# Antibody Fv mutants against a Bacteroidota carrier domain

The binder covers a patch of helix and loop where exposed leucines and a phenylalanine lie beside acidic side chains. The patch belongs to a carrier domain-containing protein from a Bacteroidota bacterium. All structures and binding outcomes here are computed predictions, not measurements.

Target: MDKREIREFVVGLLKEKLLLFDISGDELNDKFDLVKSGLLDSMAFIDLIAETEEKYEIEIDFEKLADSPGFSTMGGLISFIINA

Starting Fv: VH: DVQLQESGPSLVKPSQTLSLTCSVTGDSVTRGYWSWIRKFPGNRLEYMGYVSYDGSTYYNPSLKSRISITRDTSKNQYYLDLNSVTTEDTATYYCANIPGDYWGQGTLVTVSA VL: DIVLTQSPATLSVTPGNSVSLSCRASQSVDLRLHWYQQKSHESPRLLIKAATYRESGIPSRFSGSGSGTDFTLSINSVETEDFGMYFCQQSEEKPSTFGGGTKLEIK

Here is the predicted structure of the unmutated complex.
Amino acid sequence: MDKREIREFVVGLLKEKLLLFDISGDELNDKFDLVKSGLLDSMAFIDLIAETEEKYEIEIDFEKLADSPGFSTMGGLISFIINA
Amino acid sequence: DVQLQESGPSLVKPSQTLSLTCSVTGDSVTRGYWSWIRKFPGNRLEYMGYVSYDGSTYYNPSLKSRISITRDTSKNQYYLDLNSVTTEDTATYYCANIPGDYWGQGTLVTVSA
Amino acid sequence: DIVLTQSPATLSVTPGNSVSLSCRASQSVDLRLHWYQQKSHESPRLLIKAATYRESGIPSRFSGSGSGTDFTLSINSVETEDFGMYFCQQSEEKPSTFGGGTKLEIK
């Protein structure tokens, strides 16, 4: 599964929020935190996880995810999707 | 809910440093983007810069090395330091959390001899 | 820096009438154009973000339109609480910049 394709899918899900949040594509790097930045509240982040689980037919372990440093970063999310 | 309050001197002499504090309640300065914006006499608004949730900063190039924005996460405050002020820095200074659209009440700072 | 030119500088209106405020950008800002209201002795208040998205709690008589370089804030049936300053802001290119404002006043 290609990291670039996963990133494009996630960014596609966030299209409207990114517009309203004023974050440029250059700032949306692997270290960008989707929750701490204020882009997503906790509920919206959980919904994003559920969408990715459905898309890729995977199960993401929320307890393991929540224990990881940077779990809500772009890079962290993509890594969990790849390794699921 | 989220509230921001500016504090600091209302009068600063030319060539000195203008230092302001924004006290934040209802949210943490470790989340989101924490900005300074000023309004000059004549209703011109200027975006000065921010400190973000991870401590990174952005400064308007028009202010270059004169500006510093810092934070203290234990006090839940962030700060503006503007060096070498002139009378042209007289303005109402706002702290703001964008995109959440939370603004302080603004504090007028006059730069005068 | 992207320059935002607001017109007219002052707009006098009788309550109940409708008005349109213009914001023109010196280069395309795509949809990243926001509208604020500021009344005397108050902080700015976001009305419209991303050209057309009305903020929560903003009356439906406020609407935004446009893209690229030409943007309009419309106020249908102006009410007495609507008088004050209106600013546009672009966030497409750093530094973010503001227009010079339009003062909406009672005729």

Numbering runs sequentially along each chain. Each mutant is built on, and compared with, the incumbent, the best design so far.

## Heavy-chain R to G at position 31, light-chain L to G at position 31

Heavy-chain R31 grazes target V35 and K36, while light-chain L31 rests on target L19. The thing to know about this pair is that it weakens the predicted interaction. The glycines only brush K36 and L19, respectively. Light-chain R32 gains a hydrogen bond to the target I23 backbone, which apparently cannot offset the lost side chains.

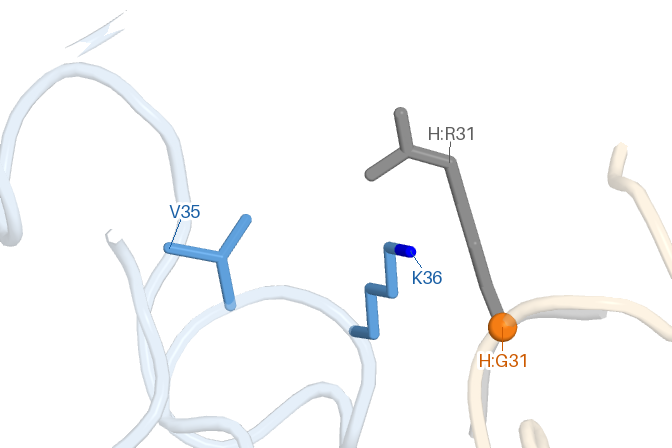
Heavy-chain R to G at position 31 near target V35 and K36, with the old side chain gray, the new orange and the target blue. In every panel, a dashed line is a polar contact in that particular model; the discussion ignores those that don't recur across predictions.

## Heavy-chain Y to Q at position 53, light-chain L to F at position 31

Heavy-chain Y53 lies against target D33, K36 and S37 and hydrogen-bonds to the D33 backbone; light-chain L31 touches target L19. If this pair goes ahead, the incumbent is expected to remain by far the better binder. The mutant has no reliable placement, so contacts cannot explain the result.

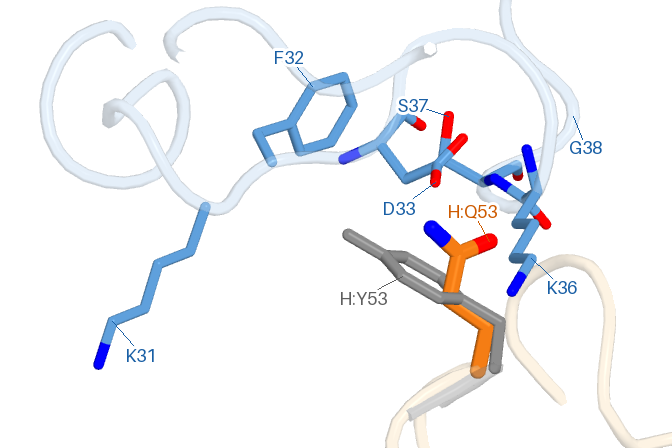
Heavy-chain Q replacing Y at position 53, overlaid on the earlier pose beside target D33, K36 and S37.

## Heavy-chain Y to T at position 33, light-chain L to D at position 31

Heavy-chain Y33 covers target F21, I23 and S37, and light-chain L31 meets target L19. This pair is flagged as probably looser than the incumbent in the model. T33 makes no lasting contact, and light-chain S91 stops packing against target D22. The new aspartate still reaches L19, but a charge likely suits that hydrophobic neighbor poorly.

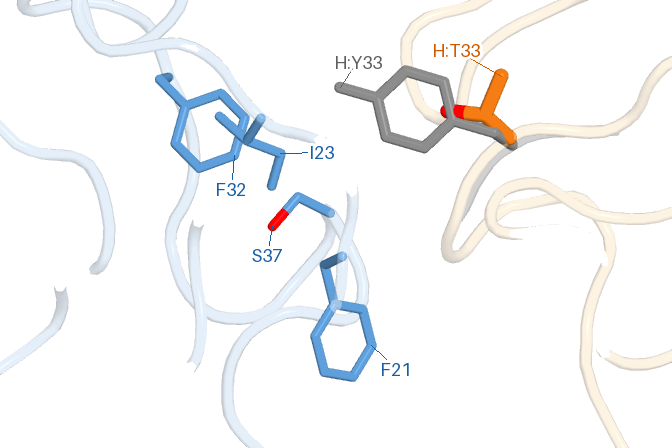
Heavy-chain Y to T at position 33, with target F21, I23 and S37.

## Heavy-chain G to S at position 32

Heavy-chain G32, in CDR-H1, forms a backbone-to-backbone hydrogen bond with target K36. This mutation leaves the predicted interaction essentially alone. Serine keeps the bond, as fits a contact that needs no side chain.

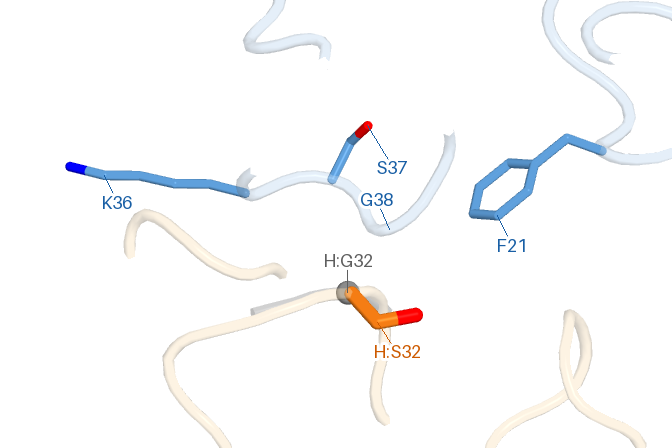
Heavy-chain G to S at position 32, near target K36, S37 and G38.

## Heavy-chain G to Y at position 32

The same glycine, bonded to the target K36 backbone, now becomes an aromatic residue. With this mutation, the incumbent is roughly matched in predicted binding. Tyrosine preserves the bond and leans on target G38, suggesting room for bulk but little reward for that contact.

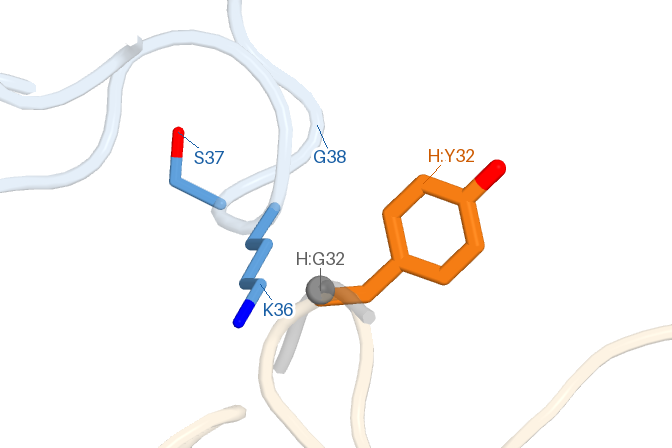
Heavy-chain G to Y at position 32, beside target K36, S37 and G38.

## Heavy-chain R to Y at position 31 and Y to I at position 53

Heavy-chain R31 skims target V35 and K36, while Y53 engages target D33, K36 and S37. This mutant is flagged as much looser than the incumbent in the prediction. The binder shifts: Y31 settles on target F21 and S37, I53 finds no stable partner, and heavy-chain G32 loses its backbone bond. Isoleucine lacks tyrosine's reach and hydroxyl, which may unseat the heavy chain.

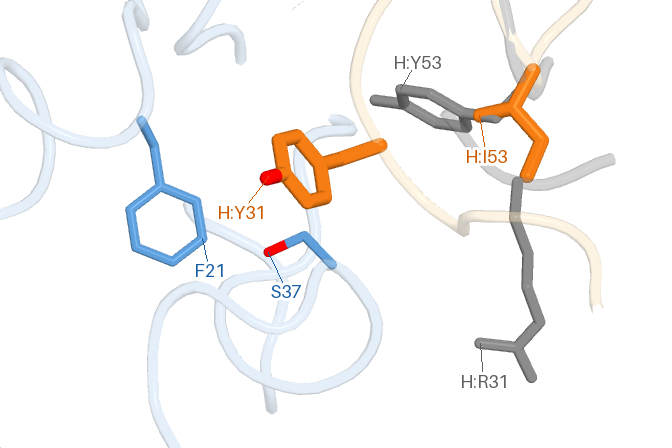
Heavy-chain R to Y at position 31 and Y to I at position 53 near target F21 and S37, with the old binder overlaid on the new pose.

## Heavy-chain G to L at position 32, light-chain D to G at position 30

Heavy-chain G32 bonds to the target K36 backbone; light-chain D30 has no consistent contact. The point to note is that this pair strengthens the predicted interaction, and it becomes the incumbent.

L32 retains the bond, and G30 makes no steady contact. Light-chain R32 gains a bond to the target I23 backbone, but so it does in several weaker mutants. Meanwhile heavy-chain Y33 leaves target F21 and I23, and light-chain S91 stops packing against target D22. Removing a negative charge near an acidic surface may help, though the contacts do not explain the gain and neither mutation is tested alone.

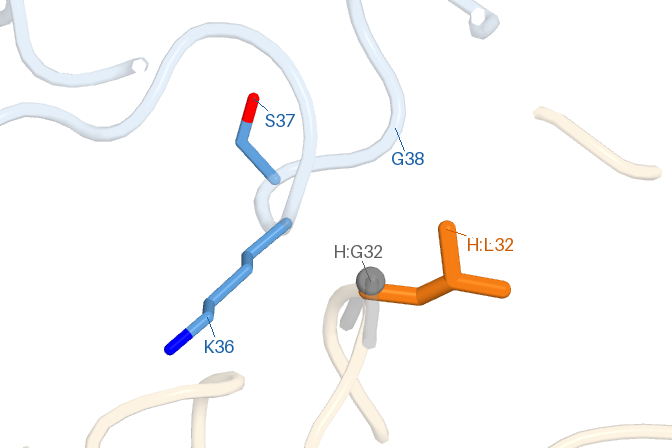
Heavy-chain G to L at position 32, alongside target K36, S37 and G38.

## Light-chain L to I at position 31 and R to F at position 32

Both light-chain residues touch target L19. R32 also hydrogen-bonds to the target L18 and I23 backbones and forms a salt bridge with target D22. If this pair goes ahead, the incumbent stays far ahead in predicted binding. No dependable pose emerges. Phenylalanine can supply none of arginine's polar contacts, a plausible cause.

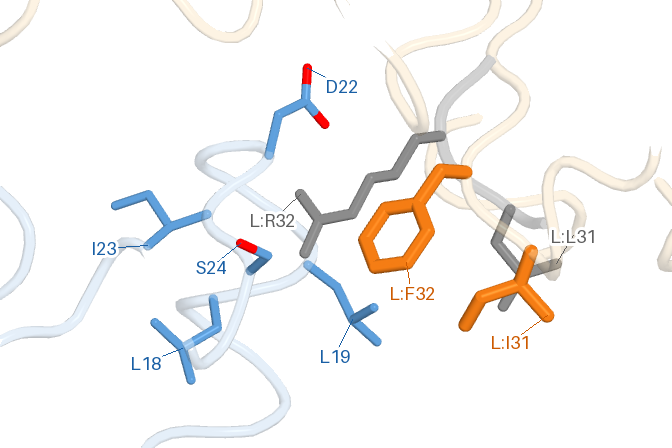
Light-chain L to I at position 31 and R to F at position 32, with target L18, L19, D22 and I23.

## Light-chain R to S at position 32 and A to Y at position 50

Light-chain R32 bonds to target L18, D22 and I23, and A50 sits against target L19. The prediction flags this pair as far looser than the incumbent. Its placement is uncertain. Serine is probably too short for arginine's bonds, and tyrosine may crowd L19.

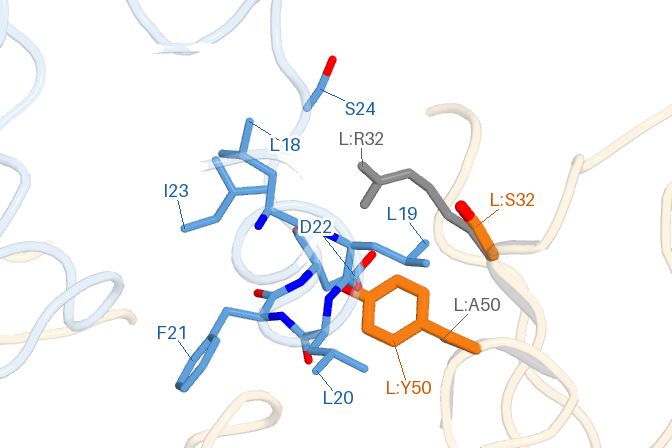
Light-chain R to S at position 32 and A to Y at position 50, overlaid on the earlier pose near target L18, L19, D22 and I23.

## Heavy-chain R to N at position 31 and Y to I at position 53

Heavy-chain R31 lightly touches target V35, K36 and G38; Y53 holds target D33, K36 and S37. This pair greatly weakens the predicted interaction. The pose moves, N31 and I53 make only glancing contacts, and heavy-chain L32 trades its backbone bond for packing on target I23. Both mutants carrying I53 shift, which points toward the missing tyrosine.

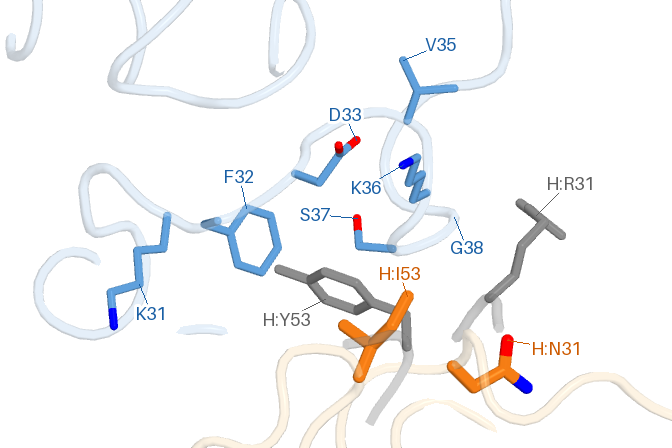
Heavy-chain R to N at position 31 and Y to I at position 53, near target D33, K36 and S37.

## Heavy-chain L to I at position 32, light-chain Y to L at position 53

Heavy-chain L32 bonds to the target K36 backbone, and light-chain Y53 covers target L20. Against this mutant, the incumbent is predicted to be much the better binder. I32 contacts target F21, I23 and S37 but loses the backbone bond, while L53 scarcely reaches L20. Isoleucine branches close to the backbone and may distort a loop that accommodates G, S, Y and L. The thinner cover over L20 could matter as much.

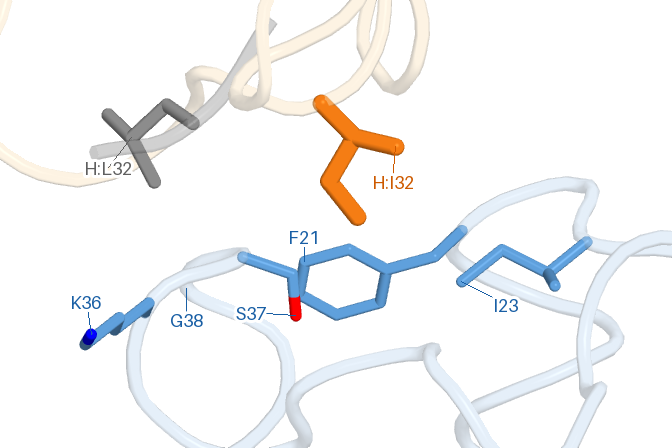
Heavy-chain L to I at position 32, with target F21, I23, K36 and S37.

## Heavy-chain Y to T at position 33, light-chain A to F at position 50

Heavy-chain Y33 now rests on target S37, and light-chain A50 on target L19. This pair is flagged as much looser in the model, which finds no convincing pose. An earlier T33 mutant does keep a pose, so crowding at position 50 is a suspect, although the incumbent has changed since.

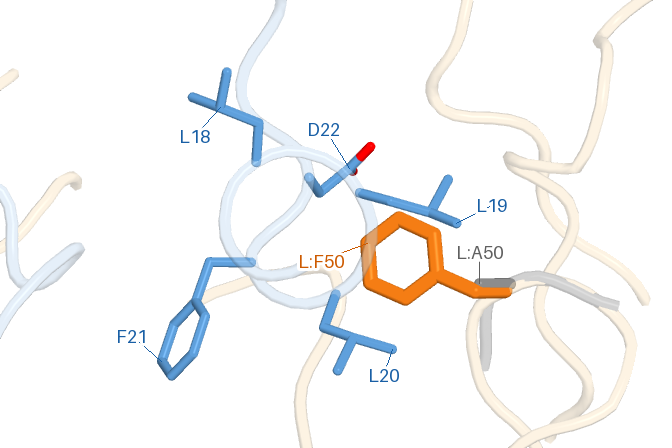
Light-chain A to F at position 50, overlaid on the earlier pose beside target L19 and L20.

## Heavy-chain I to R at position 98

Heavy-chain I98, in CDR-H3, has no steady partner on the target. The thing to know about this mutation is that it strengthens the predicted interaction, and it is carried into the new incumbent.

R98 lies against target D22, hydrogen-bonds to its backbone and forms a salt bridge with target E27. A long, positive side chain likely reaches acidic groups that isoleucine cannot use. CDR-H1 also resettles: heavy-chain R31 bonds to the target G38 backbone, while L32 meets target F21 and moves its backbone bond from K36 to S37.

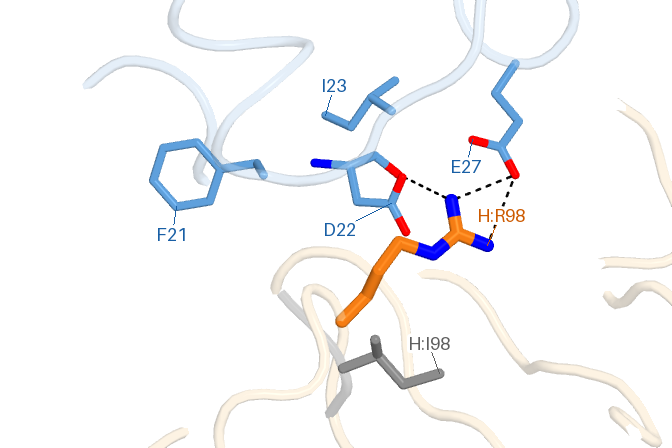
Heavy-chain I to R at position 98 near target D22 and E27, with the old binder overlaid on the new pose.

## Heavy-chain Y to M at position 53, light-chain R to S at position 32

Heavy-chain Y53 spans target F32, D33, K36 and S37, bonding to the D33 backbone. Light-chain R32 touches target L19 and bonds to the L18 and I23 backbones. If this pair goes ahead, the incumbent is expected to keep a large lead. M53 retains only F32 and S37, and S32 just brushes L19. Hydrogen bonds vanish from both chains, including those of CDR-H1 to target S37 and G38, probably loosening both sides of the interface.

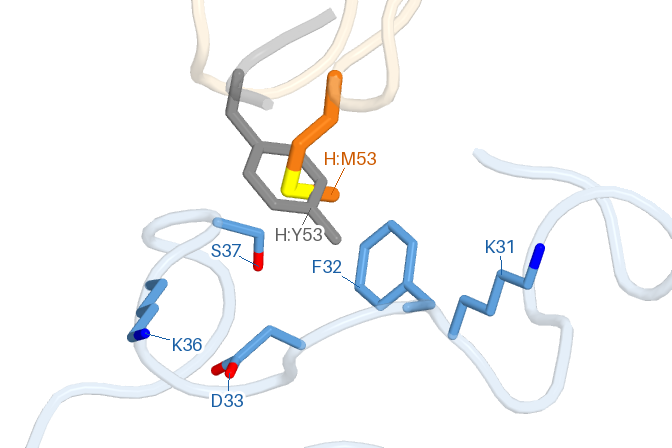
Heavy-chain Y to M at position 53, with target F32, D33, K36 and S37.

## Light-chain L to M at position 31

Light-chain L31 sits on target L19. This mutation is flagged as probably indistinguishable from the incumbent in predicted binding. Methionine hardly touches L19, suggesting that close packing here contributes little.

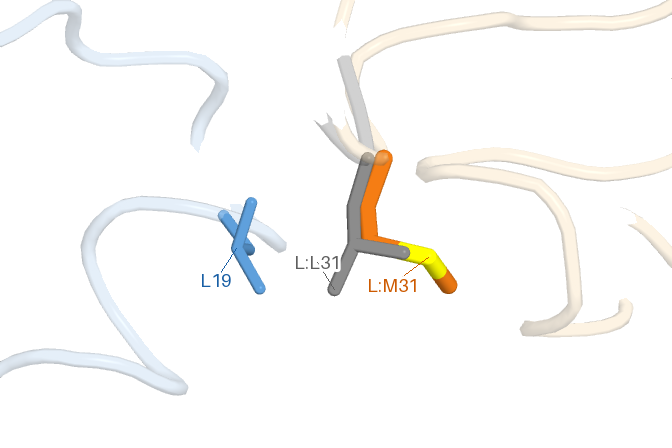
Light-chain L to M at position 31, next to target L19.

## Heavy-chain R to K at position 31, light-chain R to K at position 32

Heavy-chain R31 bonds to the target G38 backbone; light-chain R32 bonds to the target L18 and I23 backbones and touches L19. This pair leaves the predicted interaction about where it is. Both lysines lose those bonds, with K31 grazing target S37 and G38 and K32 still against L19. Length and positive charge may therefore matter more than the exact bonds.

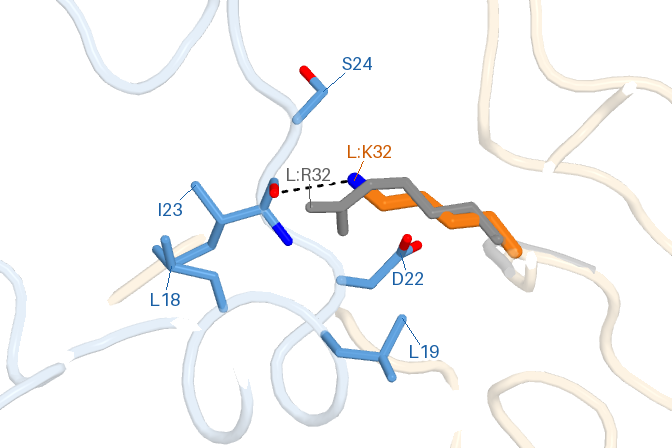
Light-chain R to K at position 32, with target L18, L19, D22 and I23.

## What this target wants

The best design carries heavy-chain G to L at position 32 and I to R at position 98, plus light-chain D to G at position 30. It is predicted to bind far better than the start, with a confidently modelled interface.

Final Fv: VH: DVQLQESGPSLVKPSQTLSLTCSVTGDSVTRLYWSWIRKFPGNRLEYMGYVSYDGSTYYNPSLKSRISITRDTSKNQYYLDLNSVTTEDTATYYCANRPGDYWGQGTLVTVSA VL: DIVLTQSPATLSVTPGNSVSLSCRASQSVGLRLHWYQQKSHESPRLLIKAATYRESGIPSRFSGSGSGTDFTLSINSVETEDFGMYFCQQSEEKPSTFGGGTKLEIK

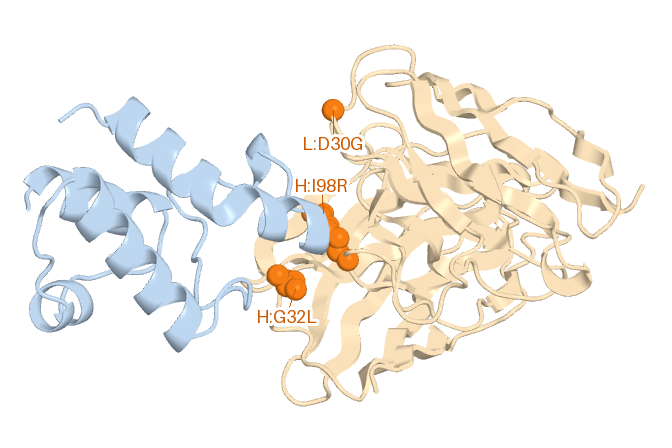
The final complex, with the target pale blue, the binder pale orange and side chains differing from the start as orange spheres.

The predictions favor positive and hydrogen-bonding side chains facing target D22, D26 and E27. Heavy-chain R98 is the only gain traced to a single mutation. Heavy-chain Y50 and light-chain H34, S91 and K94 complete that network, though none is varied. Light-chain position 32 appears to need a long, basic residue, R or K.

Around that center, the predictions favor tyrosine at heavy-chain positions 33 and 53, the latter against the target loop from F32 to S37. Heavy-chain position 32 accepts varied sizes, with leucine in the best design bonding through its backbone and joining heavy-chain P99 on target F21. On the light chain, they favor small A50 against target L19, L or M at position 31, and Y53 over target L20.

Avoid aromatic bulk at light-chain position 50, uncharged residues at light-chain position 32, isoleucine at heavy-chain position 32 and loss of those tyrosines. Each warning rests on paired mutations, so individual blame remains an inference.